# Side-chain replacements in a nanobody against ribosomal protein eL33

The target is the archaeal large ribosomal subunit protein eL33: MKGIILNYARGKHNQRNHHMLIEIEGVKSREEASRFIGRKVIWKSKTGKKIMGKIVKPHGEKGVVRARFDIGLPGQALGDEVLIR

The starting binder is a nanobody, numbered sequentially along its chain: EVQLVESGGGLVQPGGSLRLSCAASGFTFSSYTMSWVRQAPGKGLEWVSYIGGYSGITNYADSVKGRFTISRDNSKNTLYLQMNSLRAEDTASYYCARKSYSSGGFDVWGQGTLVTVSS

Backbone model:
Amino acid sequence: MKGIILNYARGKHNQRNHHMLIEIEGVKSREEASRFIGRKVIWKSKTGKKIMGKIVKPHGEKGVVRARFDIGLPGQALGDEVLIR
Amino acid sequence: EVQLVESGGGLVQPGGSLRLSCAASGFTFSSYTMSWVRQAPGKGLEWVSYIGGYSGITNYADSVKGRFTISRDNSKNTLYLQMNSLRAEDTASYYCARKSYSSGGFDVWGQGTLVTVSS
Repeated sequence: MKGIILNYARGKHNQRNHHMLIEIEGVKSREEASRFIGRKVIWKSKTGKKIMGKIVKPHGEKGVVRARFDIGLPGQALGDEVLIR
Repeated sequence: EVQLVESGGGLVQPGGSLRLSCAASGFTFSSYTMSWVRQAPGKGLEWVSYIGGYSGITNYADSVKGRFTISRDNSKNTLYLQMNSLRAEDTASYYCARKSYSSGGFDVWGQGTLVTVSS
């Protein structure tokens, strides 16, 4: 399952950015998004480094989730894909 | 057939405004993150902005933040870029692109629309 990292969940200036908003492929509603709570997410950098996280809750009513990553994601992760297990 | 067709480009003076449109067909427009990417003459591609499918969550390159607004109308399968306070350095071909969930890049591109900012 794949998703797109849309933005940081809060503040984008000089912050540790552990929380990200993710749009999941084919997910259109909060109800569908809720089924993903607890799933692992993996972002892979261009150099092959993996940063892991977990979906913690839906965000809004339109199928976006909030995921908390073990370490903050760099700005290059914005607009990039993530793997959802 | 999946298609993206841009329109709205033209010649405009510095400080002016333009609104670009991108008509989408052949796919479920509302399920895809869509993006604007530009290419100045003789330069590489520069990402400008994207907008989430159903969510409408936006992001912008620092170079356009506060001057450009991306939007979409999912009922009309159309992506927009409102460009205000245009500068000479905004001169470029502007492309509408669909974000791929599979490859991490853009898998569908329009042919582009030329914006020239010149006095």

Every structure here is computed, and every outcome comes from comparing predicted interfaces rather than from measurement.

## Y50W

In the binder's CDR2, Y50 lies against target L6, L78 and G79 and hydrogen-bonds to the backbones of L6 and G79. Does Y50W strengthen or weaken the complex?

It greatly weakens the predicted complex, leaving no reliable binding arrangement. The larger ring probably cannot fit where tyrosine does. The starting design remains the parent sequence, on which the next candidate is built.

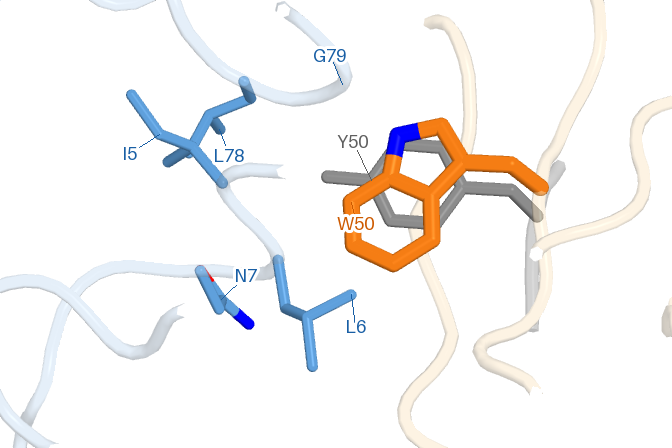
Y50W beside target L6, L78 and G79, with the old side chain gray, the new one orange and target residues blue. Each close-up shows one of several predicted models, with close polar atoms joined by dashes; the text follows the consensus of the predictions, so the two can differ.

## Y101D

Y101, in the binder's CDR3, covers target K2, G3, I4 and E25 and hydrogen-bonds to E23. How does Y101D alter recognition?

Predicted recognition worsens sharply, and the binder finds no convincing position. Aspartate presumably gives up the ring's broad contact while bringing negative charge toward the target's glutamates.

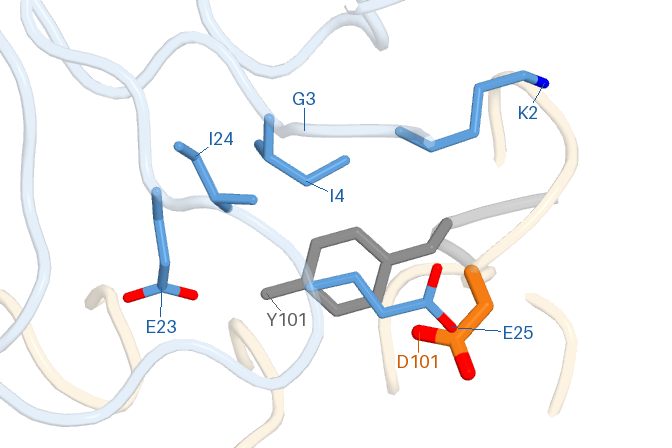
Y101D laid onto the parent's pose, near target K2, I4, E23 and E25.

## S100T

Binder S100, also in CDR3, only grazes target I4. Does S100T cost us anything?

Yes, much of the predicted binding is lost, and the docking becomes uncertain. So faint a contact does not explain so large an effect.

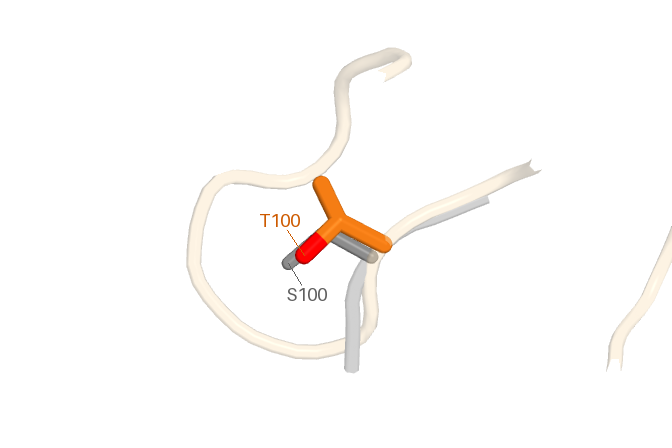
S100T, with no target residue close enough to draw.

## S102R, S103N and G104M

Further along CDR3, the backbones of binder S102 and G104 hydrogen-bond to target K2 and E81 respectively, while S103 brushes E81. True or false: S102R, S103N and G104M together would cost some binding?

True, predicted binding falls. M104 rests against target K46 and E81, but R102 and N103 make only glancing contact, and both hydrogen bonds disappear. Their loss may be the cause, though no single replacement can be blamed.

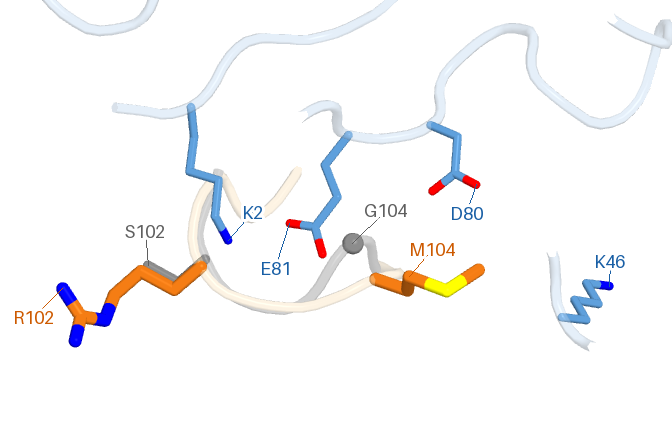
G104M and S102R with target K2, K46, D80 and E81.

## G52N

G52 in the binder's CDR2 lightly touches target L6 and E23. Does G52N strengthen or weaken the complex?

It weakens the modelled complex severely, with no dependable placement of the binder. There may be too little room here for a side chain.

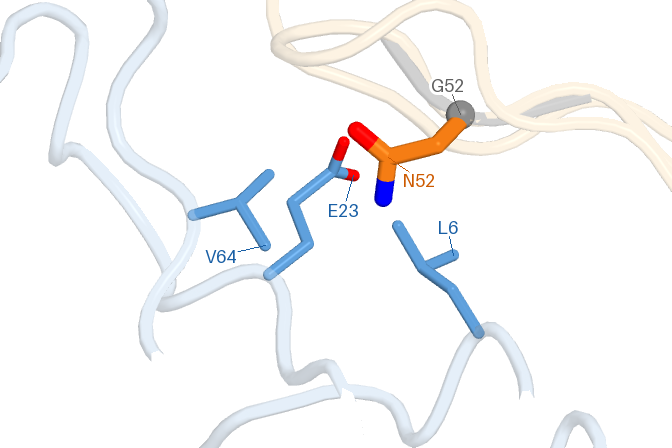
G52N laid onto the parent's pose, beside target L6, E23 and V64.

## G53V

Next door, binder G53 hydrogen-bonds through its backbone to target E23. What does G53V do to recognition?

Recognition is predicted to be far worse, and no clear binding mode emerges. A side chain may crowd the target or bend the loop away from a shape that glycine allows.

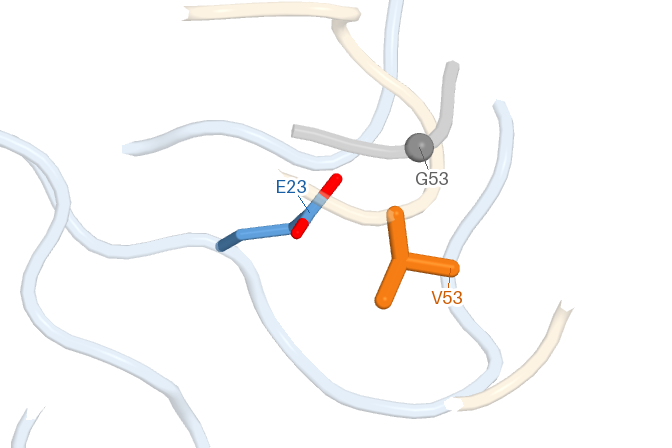
G53V beside target E23.

## Y50F

Y50F removes the hydroxyl from the binder tyrosine that bonds to the backbones of target L6 and G79. Does that cost us anything?

Yes, predicted binding drops. The ring still meets target L6, L78 and G79, but its hydrogen bonds are gone. Binder N59 gains a bond to the L6 backbone, apparently without making up for the missing donor at position 50.

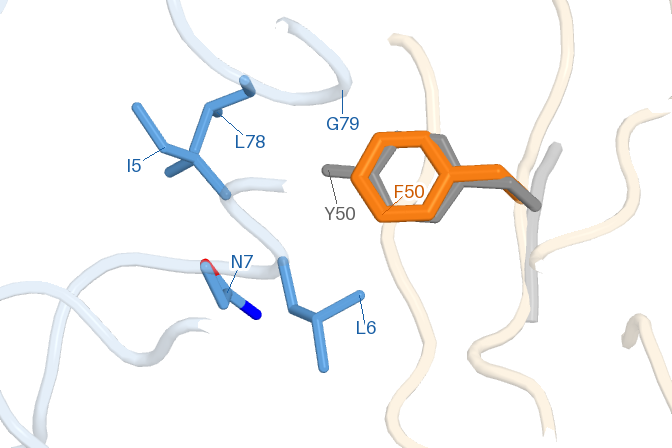
Y50F among target L6, N7, L78 and G79.

## Y54R

Y54 in the binder's CDR2 leans on target K28. Does Y54R make the complex stronger or weaker?

Stronger, by prediction, and Y54R enters the parent sequence. R54 still lies against K28, now placing like charges close together, so the contacts do not explain the gain.

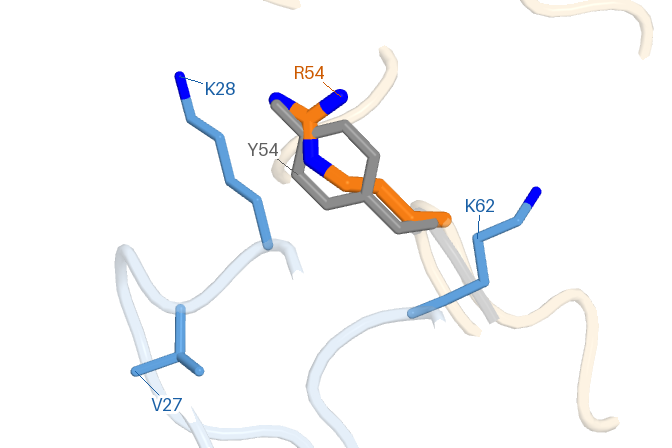
Y54R with target V27, K28 and K62.

## S100K

In the new parent sequence, binder S100 skims target I4 and E81. How does S100K alter recognition?

Predicted recognition worsens. K100 just reaches I4 and forms no salt bridge with E81. Since threonine also fares badly, serine may matter for the shape of CDR3.

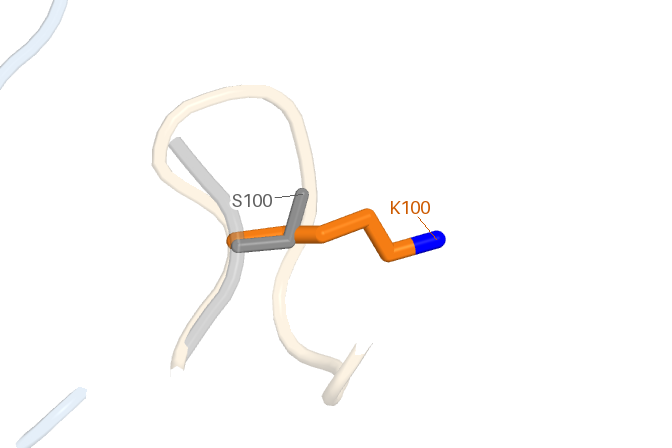
S100K, with no target residue near enough to show.

## Y50N, K99Q and G104Q

Binder Y50 bonds to the target backbone at L6 and G79. In CDR3, K99 contacts target I4 and also bonds to the G79 backbone, while G104 grazes target E81. Is there a price for combining Y50N, K99Q and G104Q?

Yes, a large loss of predicted binding, with no trustworthy docking. Changing both partners of G79 could be responsible, but this candidate cannot separate the effects.

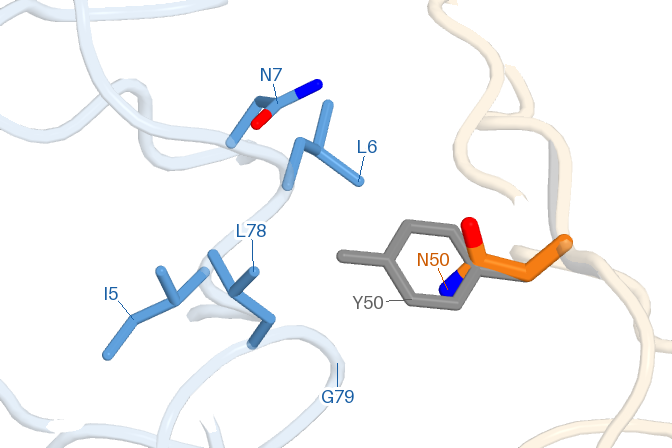
Y50N laid onto the parent's pose, near target L6, L78 and G79.

## Y101F

Binder Y101 spreads over target K2, G3, I4 and E25 and hydrogen-bonds to E23. True or false: Y101F would cost the binder some binding?

False; it gains predicted binding, and Y101F joins Y54R in the parent sequence. F101 covers the same residues without the hydrogen bond. The ring seems to be what counts, and the hydroxyl may not repay the cost of shedding its water.

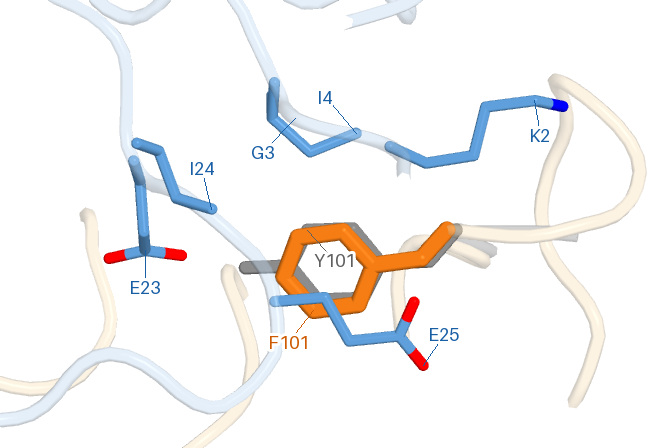
Y101F against target K2, G3, I4, E23 and E25.

## T58D

The backbone of T58, in the binder's CDR2, hydrogen-bonds to target N7. Does T58D strengthen or weaken the complex?

Neither, to judge by the prediction, and the parent sequence stays as it is. D58 keeps the bond, plausibly because a backbone contact depends little on the side chain.

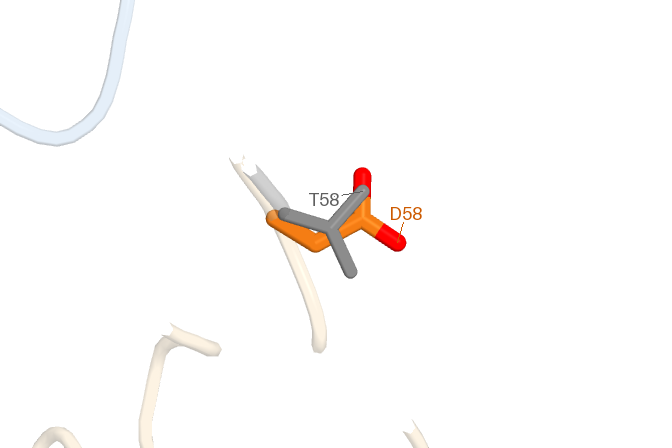
T58D, with no target residue drawn.

## K99I

Binder K99 lies along target I4 and bonds to the backbone of G79. How does K99I affect recognition?

Modelled recognition deteriorates greatly, and the binder's placement becomes unreliable. Isoleucine has neither lysine's reach nor its amino group, so it probably cannot keep the link to G79.

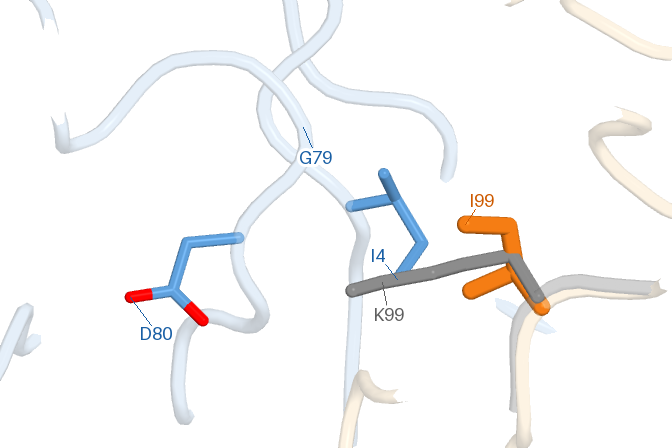
K99I laid onto the parent's pose, near target I4, G79 and D80.

## G104L

Binder G104 can hydrogen-bond through its backbone to target E81. Does G104L cost us anything?

Yes, some predicted binding is lost. L104 makes only marginal contact with E81, without the bond. A bulky residue may hold this stretch of backbone away from the glutamate.

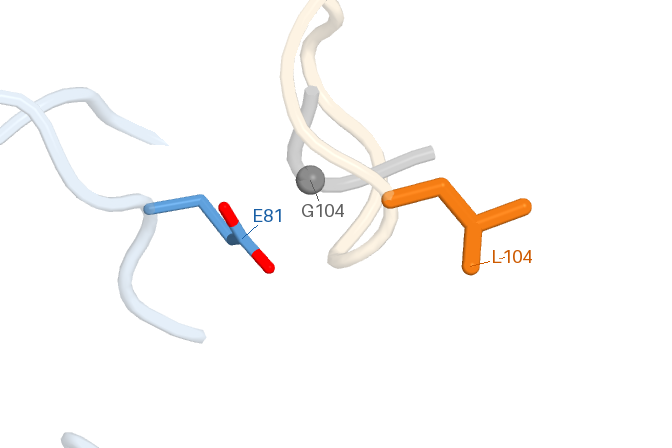
G104L beside target E81.

## Y50H

Back in CDR2, binder Y50 contacts target L6, L78 and G79, bonding to the backbones of L6 and G79. True or false: Y50H would give up some binding?

False; predicted binding improves, and Y50H is carried forward. H50 keeps the packing and backbone bond at L6 but lets go of L78 and G79. Elsewhere, binder I57, N59 and F101 gain contact with target L21, N7 and E23 respectively. A smaller ring that still hydrogen-bonds may let the binder settle closer.

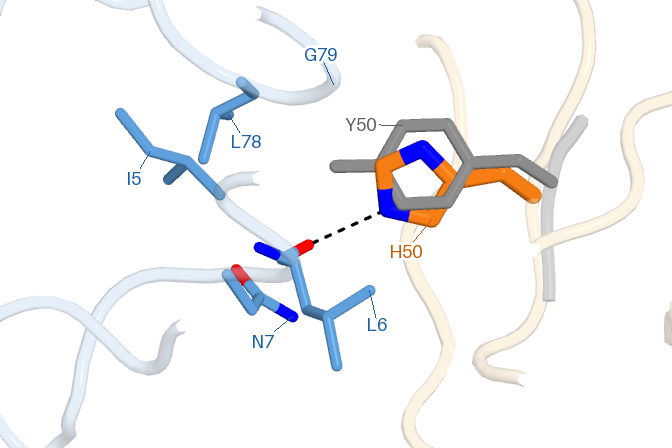
Y50H with target L6, N7, L78 and G79.

## G53A

G53A adds a methyl group to the binder glycine whose backbone bonds to target E23. Does it strengthen or weaken the complex?

It weakens the predicted complex greatly. The backbone bond survives, but binder F101 loses its packing against E23. Taken with valine's result, this suggests that even a small side chain disturbs the fit around that glutamate.

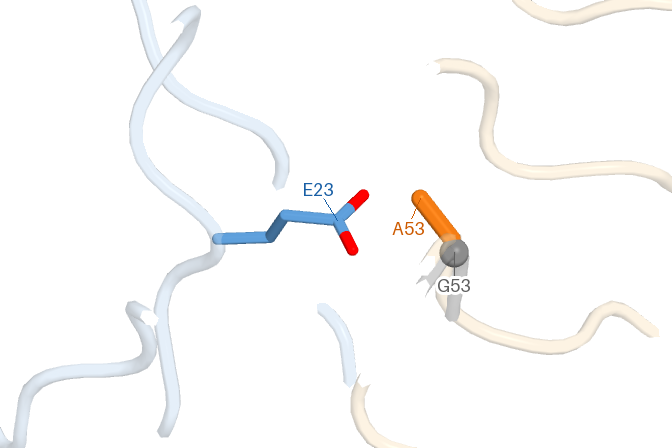
G53A beside target E23.

## T33V, T58D and F106P

Binder T33, in CDR1, hydrogen-bonds to target E23, and the T58 backbone bonds to target N7. F106, in CDR3, has no lasting contact with the target. How do T33V, T58D and F106P together alter recognition?

Predicted recognition improves, and all three enter the parent sequence. V33 nestles against target I4, L6 and E23, D58 keeps its bond, and P106 stays off the interface. Binder S103 gains a backbone bond to target E81, while K99 loses its packing on I4.

Valine may suit the hydrophobic I4 and L6, and proline may reshape CDR3. T58D alone changes little in an earlier parent, but neither of the others is tested separately, so the gain belongs to the set.

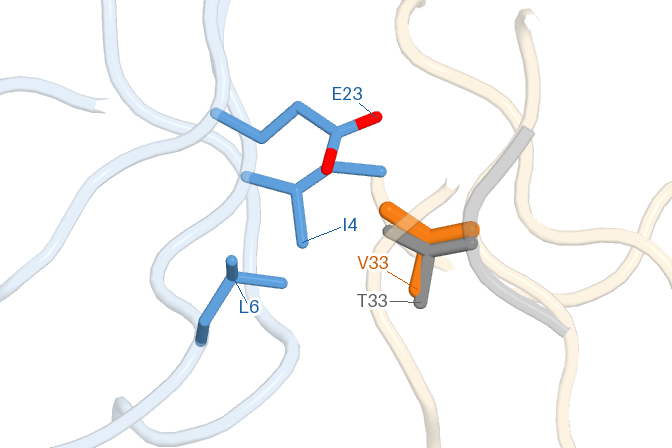
T33V with target I4, L6 and E23.

## Y32G, G52L and F101N

Binder Y32, in CDR1, brushes target E23, and G52 brushes L6 and E23. Binder F101 now spans target K2 to I4 and E23 to E25. Do Y32G, G52L and F101N cost us anything?

Yes, predicted binding falls steeply, and no credible complex forms. Losing the ring at 101 and crowding position 52 would both fit earlier candidates, though each replacement's share is unknown.

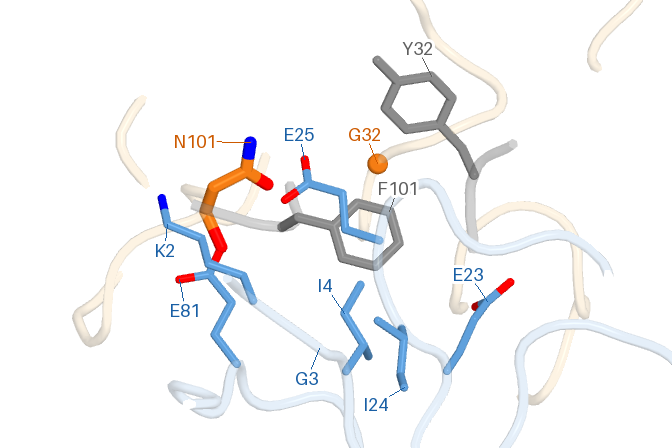
F101N and Y32G near target K2, I4, E23, E25 and E81.

## R54T, F101V and G104S

Binder R54 rests on target K28 and K62, F101 covers the patch around target I4 and E23, and G104 skims target G79 to E81. True or false: R54T, F101V and G104S would cost some binding?

True, and the predicted loss is large. T54 only grazes target E23, K62 and G63, and S104 holds no steady contact. V101 retains K2, I4 and E25 and adds a backbone bond to K2. Binder S55 gains a bond to E23, but V33 loses its packing there, and S102 and S103 lose their backbone bonds. The combination seems to loosen the interface in several places at once.

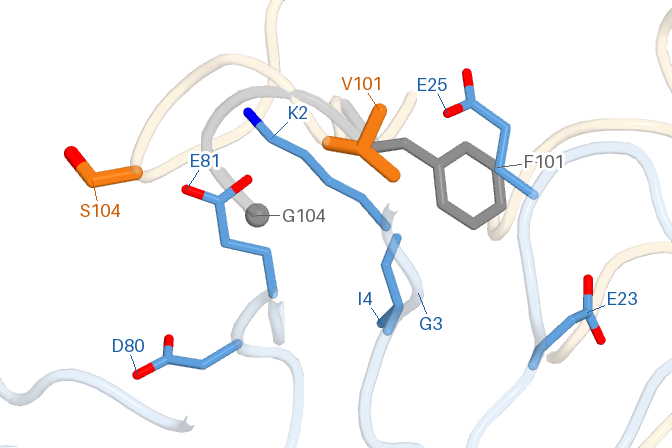
F101V and G104S near target K2, I4, E25 and E81.

## The final design and what the target favors

The best design carries T33V, Y50H, Y54R, T58D, Y101F and F106P, and is predicted to bind far better than the start: EVQLVESGGGLVQPGGSLRLSCAASGFTFSSYVMSWVRQAPGKGLEWVSHIGGRSGIDNYADSVKGRFTISRDNSKNTLYLQMNSLRAEDTASYYCARKSFSSGGPDVWGQGTLVTVSS

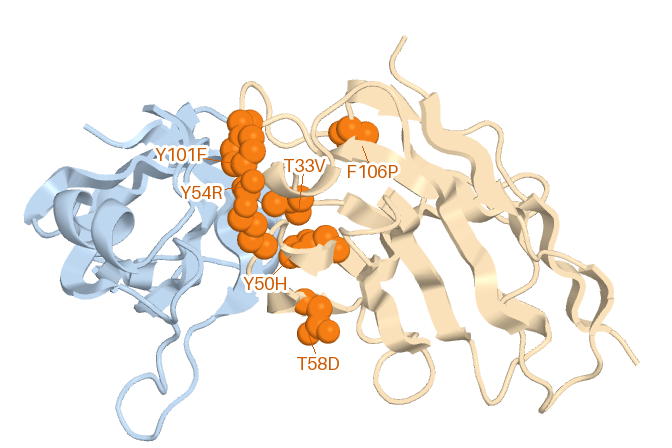
The final complex, with the target pale blue, the binder pale orange and side chains that differ from the start as orange spheres.

The predictions favor a binder that covers the target's strand surface around I4, L6 and E23 and hydrogen-bonds to the nearby backbone. Binder position 101 does best with an aromatic ring, phenylalanine ahead of tyrosine. Position 50 favors a compact ring able to bond to target L6, with histidine the best tried, and position 99 favors lysine reaching target G79. Arginine is preferred to tyrosine at 54 for unclear reasons, while valine at 33 and proline at 106 are supported only as part of a combination.

Around these, binder I57 and N59 add packing, and the backbones of 53, 58, 102 and 103 supply hydrogen bonds, with 58 accepting either threonine or aspartate. The predictions favor keeping glycine at 52, 53 and 104 and serine at 100, even where their contacts look slight. They argue against an oversized or purely nonpolar ring at 50, isoleucine at 99, and an acidic residue at 101 facing the target's glutamates.